Mutating an antibody Fv against a Bradyrhizobium DUF6894 protein

The target is a DUF6894 domain-containing protein from Bradyrhizobium.

Target sequence: MPTIYFDILNDADTIIDDEGVELPDTCVAPQMALELLGQAILDGSRRGTPGVTKLELRDQNGPFLRVSAAVVIEKL

Starting Fv, numbered sequentially along each chain: VH: QITLKESGPTLVKPTQTLTLTCTFSGFSLSESGVKLSWIRQPPGKALEWLASIWLEVFKFYNPSLKSRLTVTKDTSKNQVVLTMTNMDPVDTATYYCARLLEGYFDYWGQGTLVTVSS VL: DIQMTQSPSSLSTSVGDRVTITCRASQDIGKVLAWYQQKPGKAPKLLIYDASTLQSGVASRFSGSGSGTDFTFTISSLQPEDVATYFCQQGKLSSTTFGQGTKLEIK

Predicted structure:
Amino acid sequence: MPTIYFDILNDADTIIDDEGVELPDTCVAPQMALELLGQAILDGSRRGTPGVTKLELRDQNGPFLRVSAAVVIEKL
Amino acid sequence: QITLKESGPTLVKPTQTLTLTCTFSGFSLSESGVKLSWIRQPPGKALEWLASIWLEVFKFYNPSLKSRLTVTKDTSKNQVVLTMTNMDPVDTATYYCARLLEGYFDYWGQGTLVTVSS
Amino acid sequence: DIQMTQSPSSLSTSVGDRVTITCRASQDIGKVLAWYQQKPGKAPKLLIYDASTLQSGVASRFSGSGSGTDFTFTISSLQPEDVATYFCQQGKLSSTTFGQGTKLEIK
Repeated sequence: MPTIYFDILNDADTIIDDEGVELPDTCVAPQMALELLGQAILDGSRRGTPGVTKLELRDQNGPFLRVSAAVVIEKL
Repeated sequence: QITLKESGPTLVKPTQTLTLTCTFSGFSLSESGVKLSWIRQPPGKALEWLASIWLEVFKFYNPSLKSRLTVTKDTSKNQVVLTMTNMDPVDTATYYCARLLEGYFDYWGQGTLVTVSS
Repeated sequence: DIQMTQSPSSLSTSVGDRVTITCRASQDIGKVLAWYQQKPGKAPKLLIYDASTLQSGVASRFSGSGSGTDFTFTISSLQPEDVATYFCQQGKLSSTTFGQGTKLEIK
């Protein structure tokens, strides 16, 4: 089974996933990345610092997918 | 009702591996923004964050202790296990498990004192 | 890591007095700071989060202020049950850090 690593990158912090997750079907990895990104945005939004949050998926061959989101607050 | 309780040995010899279990109830690790964390406090000193588990599977470690720490979830129980290798007398501390909600620790276990001595 | 420095390290004062404790972060943490109370032999208790928001069930004599690197915790009128050690904590980084603590005693 391949092991997929989910690194979290934002403006102030970098979290490297050293343990990874064993996935019997790697086709689900993009959906897992989107779900984790959403949770990281919710966690970061309470901290009052909108910005760019990225997840980078890697395997033993290196990075292969990145998902990212930017939160912008506009005063009207 | 949210509760957390630490269990494990209170005395460990130098070089041994410490294994602590946090048994929790009243919440799920799958809930949004919820993490379970291990924190320690040497007598008379500051709190030190050790590790967190998020969404039941994602684990995060204090970089200065990362090579010595493993956190796991028991899928059949509401339990999270911390393992810390190569214990030394400087690791003598009270070990807490706590719920981390959106950056802050809102619920704590009572803590367990672990003494590392020959 | 973000280092958190508290001042003073200990404080002895009288019931009814105003108590002020400060916390300085080694870098800008916005308002992502909490204050905890810890009594001997007990786990910490969350009092204030996001620098100034009072946790549910916490007495209104406790307050907090500040942003960026400089933060202040205040007890408006010290009560006997407030004898404890108080800690600040930054919640901005995943590798969270705590201040060294301020021990509060009554004369």

All structures and outcomes here are computed, so the verdicts reflect predicted interface scores and no measured affinities.

The first step, light Val32Tyr in CDR-L1, is predicted to bind worse than the start, which remains the working design. Valine rests against target Arg47, and the tyrosine variant has no reliable binding pose. The larger ring may not fit there.

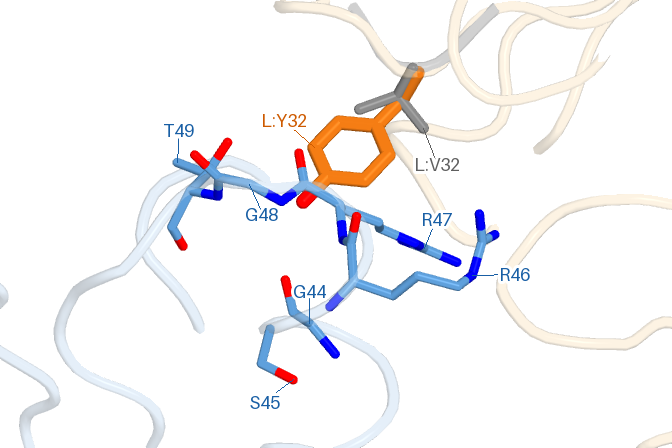
Light Val32Tyr overlaid on the earlier pose near target Arg46 and Arg47, with the old side chain gray, the new one orange and target residues blue. The close-ups each come from a single predicted structure, whose polar contacts are dashed; the text counts only contacts that most of the models share.

Heavy Leu101Glu, in CDR-H3, is a predicted loss. The leucine has no consistent target contact and the variant cannot be placed with confidence, so contacts do not explain the result.

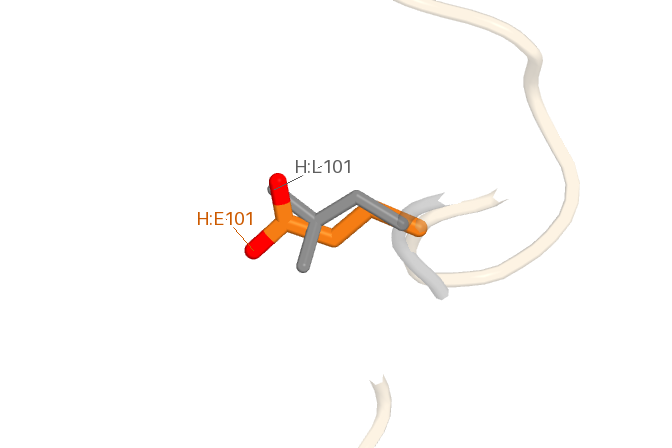
Heavy Leu101Glu overlaid on the earlier pose, with no target residue close enough to draw.

Pairing light Tyr49Glu in the framework with light Ser95Lys in CDR-L3 is expected to hurt. Both add charge at positions that do not steadily touch the target. The pose becomes uncertain, for no evident reason at the interface.

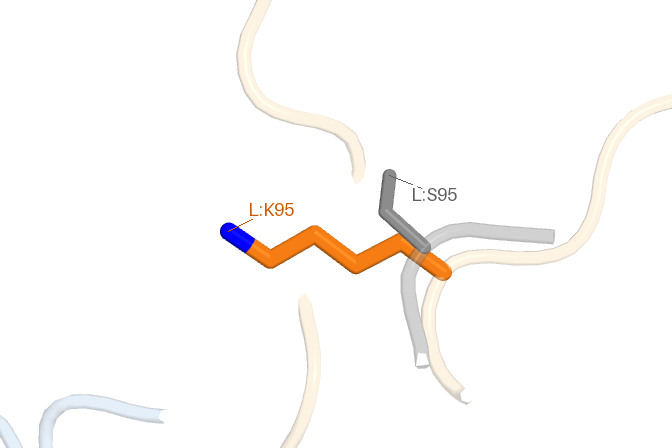
Light Ser95Lys, with no target residue within drawing range.

Heavy Leu55Arg and Phe58Asn, both in CDR-H2, are together inferior by the score. Leu55 lies against target Gln39, while Phe58 covers a hydrophobic patch of target Phe6, Val21 and Leu36. Polar replacements probably cover this surface poorly, though the variant gives no dependable pose to check.

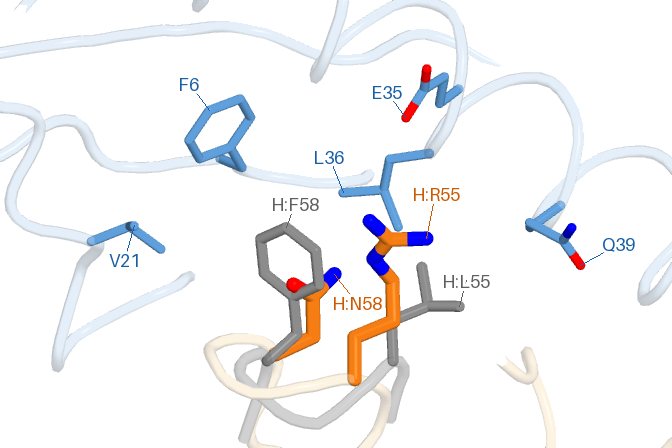
Heavy Leu55Arg and Phe58Asn overlaid on the earlier pose, with target Phe6, Val21, Leu36 and Gln39.

Heavy Leu55Thr with light Lys92Leu in CDR-L3 is predicted to be deleterious. Threonine offers target Gln39 less surface than leucine. Light Lys92 hydrogen-bonds to target Arg47 through backbone, which leucine could in principle preserve, but the new pose is unresolved and either mutation may be responsible.

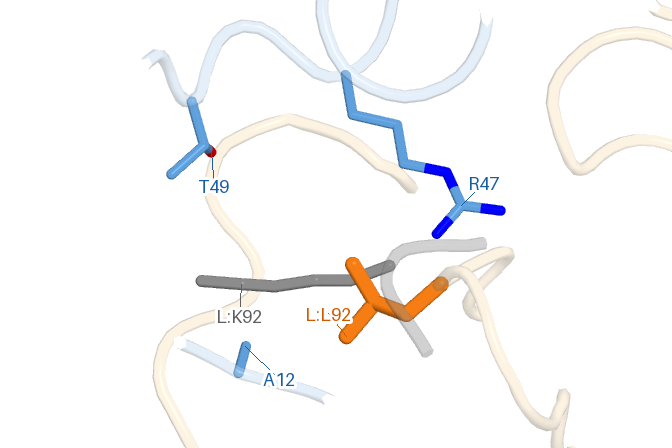
Light Lys92Leu overlaid on the earlier pose, near target Ala12, Arg47 and Thr49.

Next, heavy Glu102Asp in CDR-H3 and light Ser94Arg in CDR-L3 give a predicted loss. Heavy Glu102 forms a salt bridge with target Arg46, and light Ser94 hydrogen-bonds to target Asp13 while touching target Ile15. No trustworthy pose emerges. Aspartate may be too short for the bridge, or arginine too bulky for the serine's place.

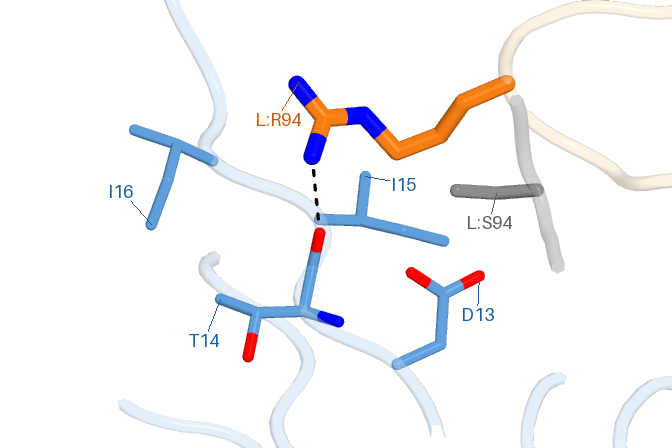
Light Ser94Arg beside target Asp13, Thr14, Ile15 and Ile16.

Heavy Tyr104Ser, in CDR-H3, is predicted to bind worse. The tyrosine makes no lasting target contact and the variant's placement is unclear. The ring might support the loop, but the contacts cannot show that.

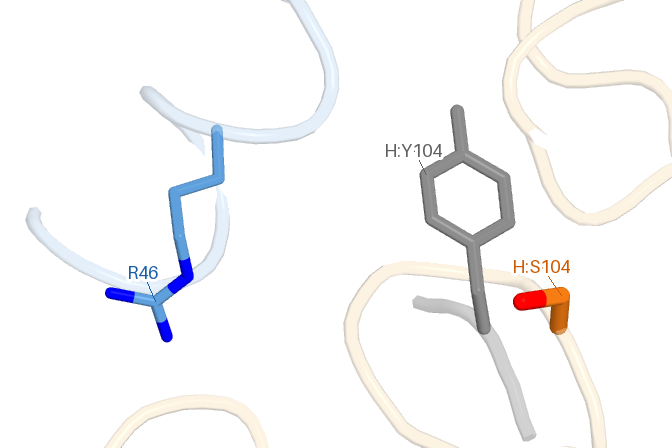
Heavy Tyr104Ser with target Arg46.

Heavy Lys59Arg in CDR-H2, combined with heavy Glu102Asp, is inferior by the score, so the start is still the working design. The original residues form salt bridges with target Glu19 and Arg46, respectively. Both charges are conserved, yet the pose becomes unreliable, suggesting that reach and geometry matter. Glu102Asp appears in two losing pairs, but neither isolates it.

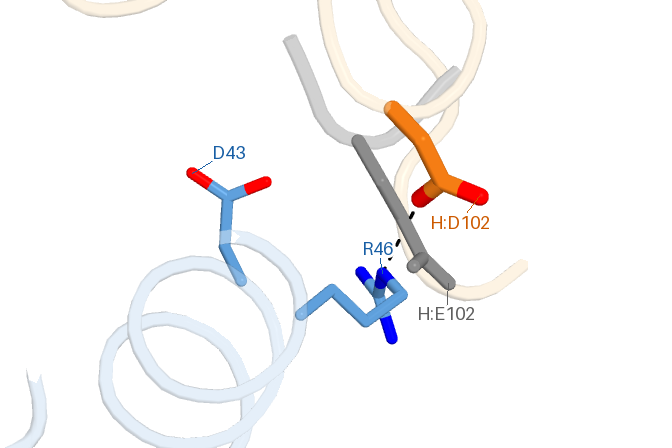
Heavy Glu102Asp with target Asp43 and Arg46.

Light Gly30Asn in CDR-L1 and light Gly91His in CDR-L3 bring a predicted gain, and both enter the working design. Where Gly30 had no steady partner, Asn30 hydrogen-bonds to the backbone of target Arg46 and leans on target Arg47. His91 gives up glycine's backbone hydrogen bond to Arg47 and only grazes it and target Asp43.

The pose also shifts. Light Val32 now meets target Arg46, light Lys92 trades its hydrogen bond to Arg47 for packing, and light Leu93 moves from target Asp13 to Ile15. Heavy Lys35, in CDR-H1, loses its salt bridge to target Asp43. A better hold on the end of the target helix plausibly outweighs the losses, though the credit belongs to the pair.

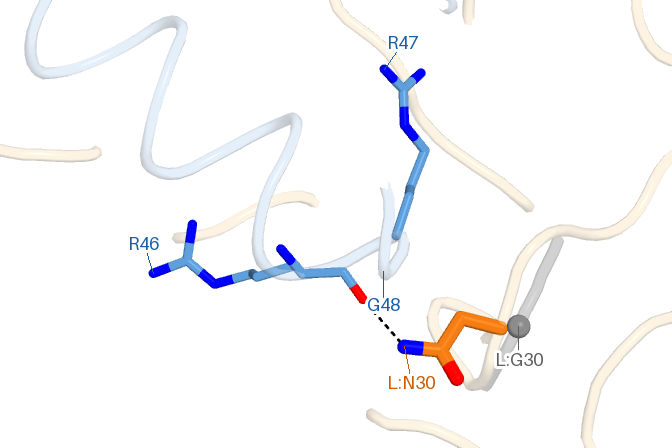
Light Gly30Asn with target Arg46, Arg47 and Gly48, the old binder overlaid on the new pose.

Heavy Val57Asn in CDR-H2 with light Val32Glu is predicted to bind far worse. Heavy Val57 touches target Val21, and light Val32 sits against target Arg46 and Arg47. Glutamate might look attractive beside two arginines, but the variant has no convincing pose. Losing compact nonpolar packing at either site is a likely cause.

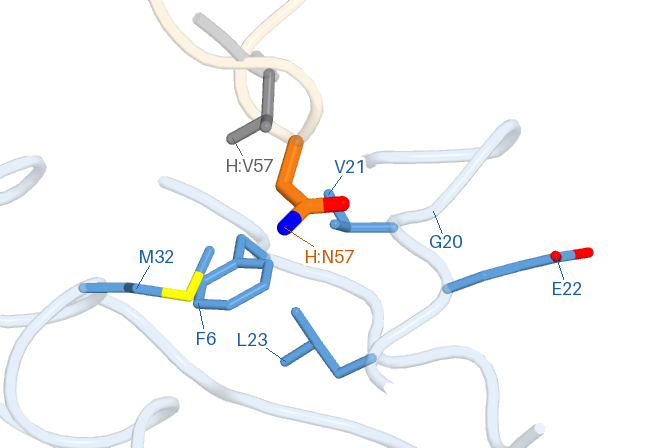
Heavy Val57Asn overlaid on the earlier pose, near target Phe6, Val21, Leu23 and Met32.

Light Asn30Gln is expected to hurt, so asparagine stays. The longer amide hydrogen-bonds to target Thr49 and the Arg47 backbone in place of the Arg46 backbone. Heavy Lys35 regains its salt bridge, but light Val32 comes off target Arg46 and light Lys92 off Arg47. A shorter side chain seems to keep these loops closer to the arginines.

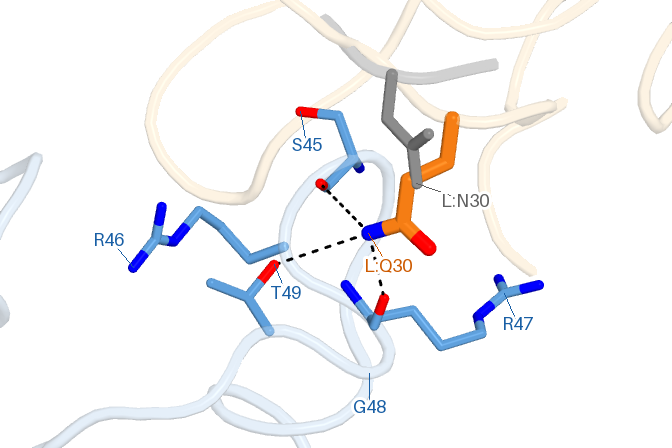
Light Asn30Gln with target Arg46, Arg47 and Thr49.

Heavy Ser32Lys in CDR-H1 plus heavy Gly103Thr in CDR-H3 is superior by the score and becomes the working design. Serine's hydrogen bond to target Gln39 gives way to lysine's packing and salt bridge with target Glu35. Threonine reaches target Arg46, where glycine had no regular contact. Heavy Lys35 and light Leu93 also pick up Gln39, and heavy Trp54 meets Glu35, while some packing on target Ile8 and Ile15 goes. Broader contact along the helix may explain the gain, but the two contributions cannot be separated.

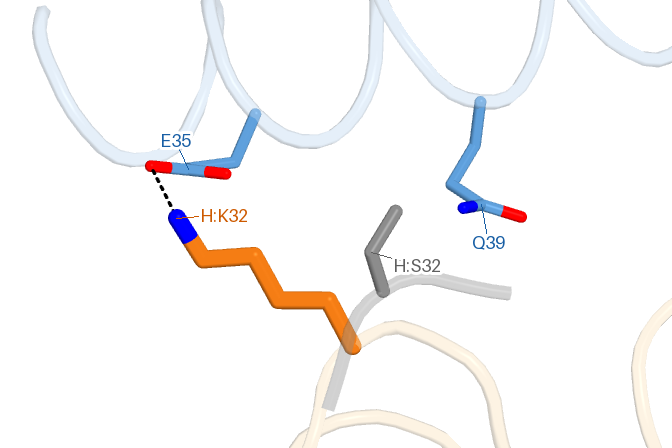
Heavy Ser32Lys with target Glu35 and Gln39.

Heavy Lys35Asn with light Asn30Ser is predicted to be neutral and is not carried forward. Serine reproduces asparagine's contacts with target Arg46 and Arg47, consistent with a short polar residue sufficing. Heavy Asn35 loses the hydrogen bond to target Gln39, which looks dispensable unless the two mutations offset each other.

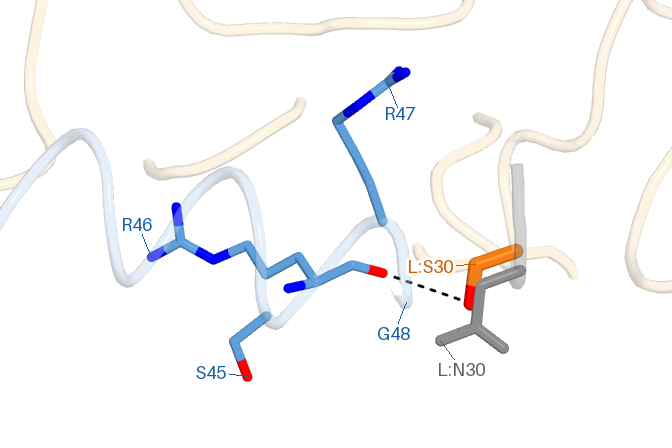
Light Asn30Ser with target Ser45, Arg46, Arg47 and Gly48.

Light Lys92Thr and Leu93Phe, neighbors in CDR-L3, produce a large predicted loss. Threonine still touches target Arg47 but loses lysine's packing and salt bridge with target Asp13. Phenylalanine keeps leucine's contacts with target Gln39, Ala40 and Asp43 and adds Ile8, Ile15 and Leu36. Meanwhile, heavy chain contacts with target Asp18, Gln39 and Arg46 fall away, so extra local contact may come at a cost elsewhere.

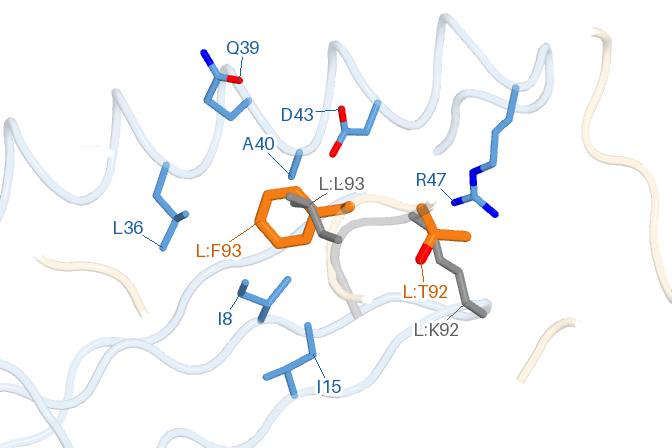
Light Lys92Thr and Leu93Phe with target Ile8, Ile15, Leu36, Asp43 and Arg47.

Heavy Tyr61Trp in CDR-H2, together with light Leu93Phe, is far inferior by the score. Tyrosine hydrogen-bonds to and lies against target Glu19, whereas tryptophan lacks the hydroxyl and hardly reaches it. Phenylalanine again adds target Ile8 and Leu36, and heavy Lys35 again loses target Gln39. The ring may wedge the interface apart, although both times it accompanies another potentially costly mutation. Neither pair is kept.

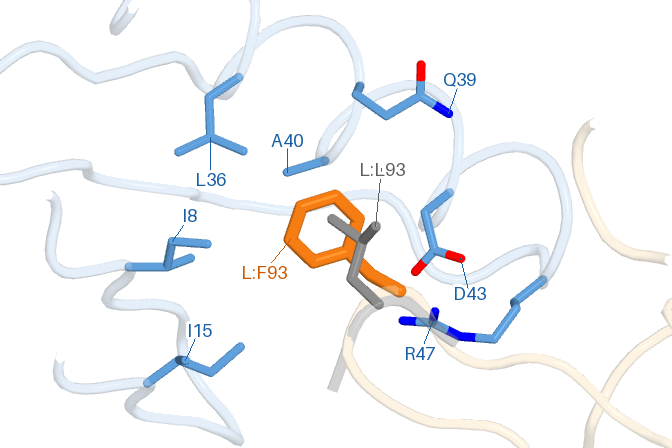
Light Leu93Phe among target Ile8, Leu36, Gln39, Ala40 and Asp43.

Heavy Trp54Leu, in CDR-H2, is predicted to be beneficial and joins the working design. Tryptophan spans target Glu35, Leu36 and Gln39, while leucine touches only Gln39 and heavy Leu55 takes up Glu35. Heavy Lys35 and Lys66 lose hydrogen bonds, and heavy Thr103 leaves target Arg46. These contacts do not readily explain a gain; perhaps the smaller side chain fits the helix with less strain.

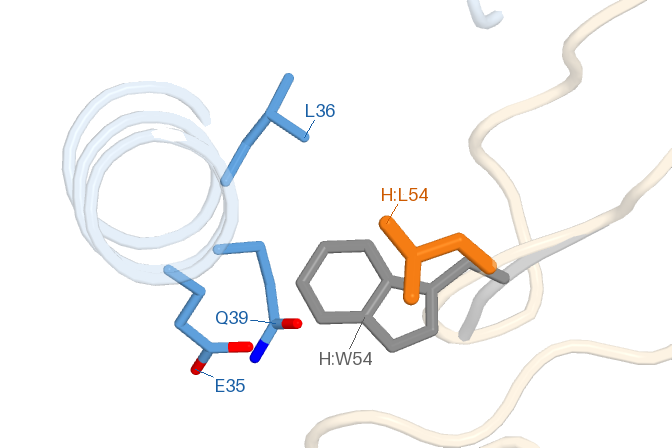
Heavy Trp54Leu with target Glu35, Leu36 and Gln39.

Heavy Lys32Asp is about level by the score, and lysine stays. In this working design the lysine no longer bridges to target Glu35 and merely brushes Gln39, as does aspartate. That probably explains why reversing the charge matters so little.

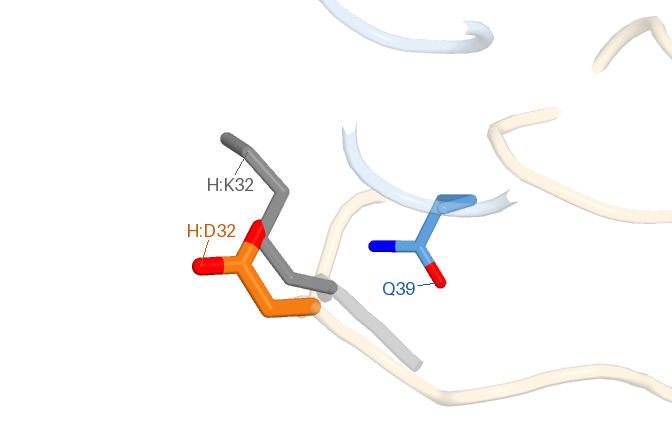
Heavy Lys32Asp with target Gln39.

The best design overall carries heavy Ser32Lys, Trp54Leu and Gly103Thr with light Gly30Asn and Gly91His. It is predicted to bind far better than the start, with a confidently modelled interface.

Final sequence: VH: QITLKESGPTLVKPTQTLTLTCTFSGFSLSEKGVKLSWIRQPPGKALEWLASILLEVFKFYNPSLKSRLTVTKDTSKNQVVLTMTNMDPVDTATYYCARLLETYFDYWGQGTLVTVSS VL: DIQMTQSPSSLSTSVGDRVTITCRASQDINKVLAWYQQKPGKAPKLLIYDASTLQSGVASRFSGSGSGTDFTFTISSLQPEDVATYFCQQHKLSSTTFGQGTKLEIK

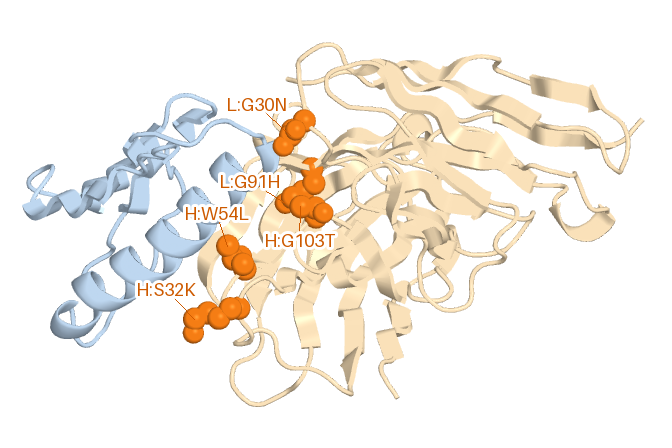
The final complex, with the target pale blue, the binder pale orange and side chains that differ from the start as orange spheres.

On the heavy chain, the predictions favor a hydrophobic CDR-H2: Phe58 on target Phe6, Met32 and Leu36, Val57 on target Val21, Phe60 on target Ile15, and leucines at 54 and 55 against the helix. Around it they favor matched polar partners, with heavy Lys59 and Tyr61 at target Glu19, heavy Lys66 at target Asp18, and heavy Glu102 at target Arg46. Charge at heavy 32 appears unimportant in the final design.

On the light chain, they favor a short polar residue at 30 and valine at 32 beside target Arg46 and Arg47, with light Lys92, Leu93 and Ser94 spanning target Asp13, Ile15 and the helix. They argue against lengthening light 30 or putting a large ring at light 32 or heavy 54. Less directly, since the evidence comes from paired mutations, they discourage bulkier residues at light 93 and 94, polar substitutions in the hydrophobic patch, and changes in the reach of salt-bridging side chains.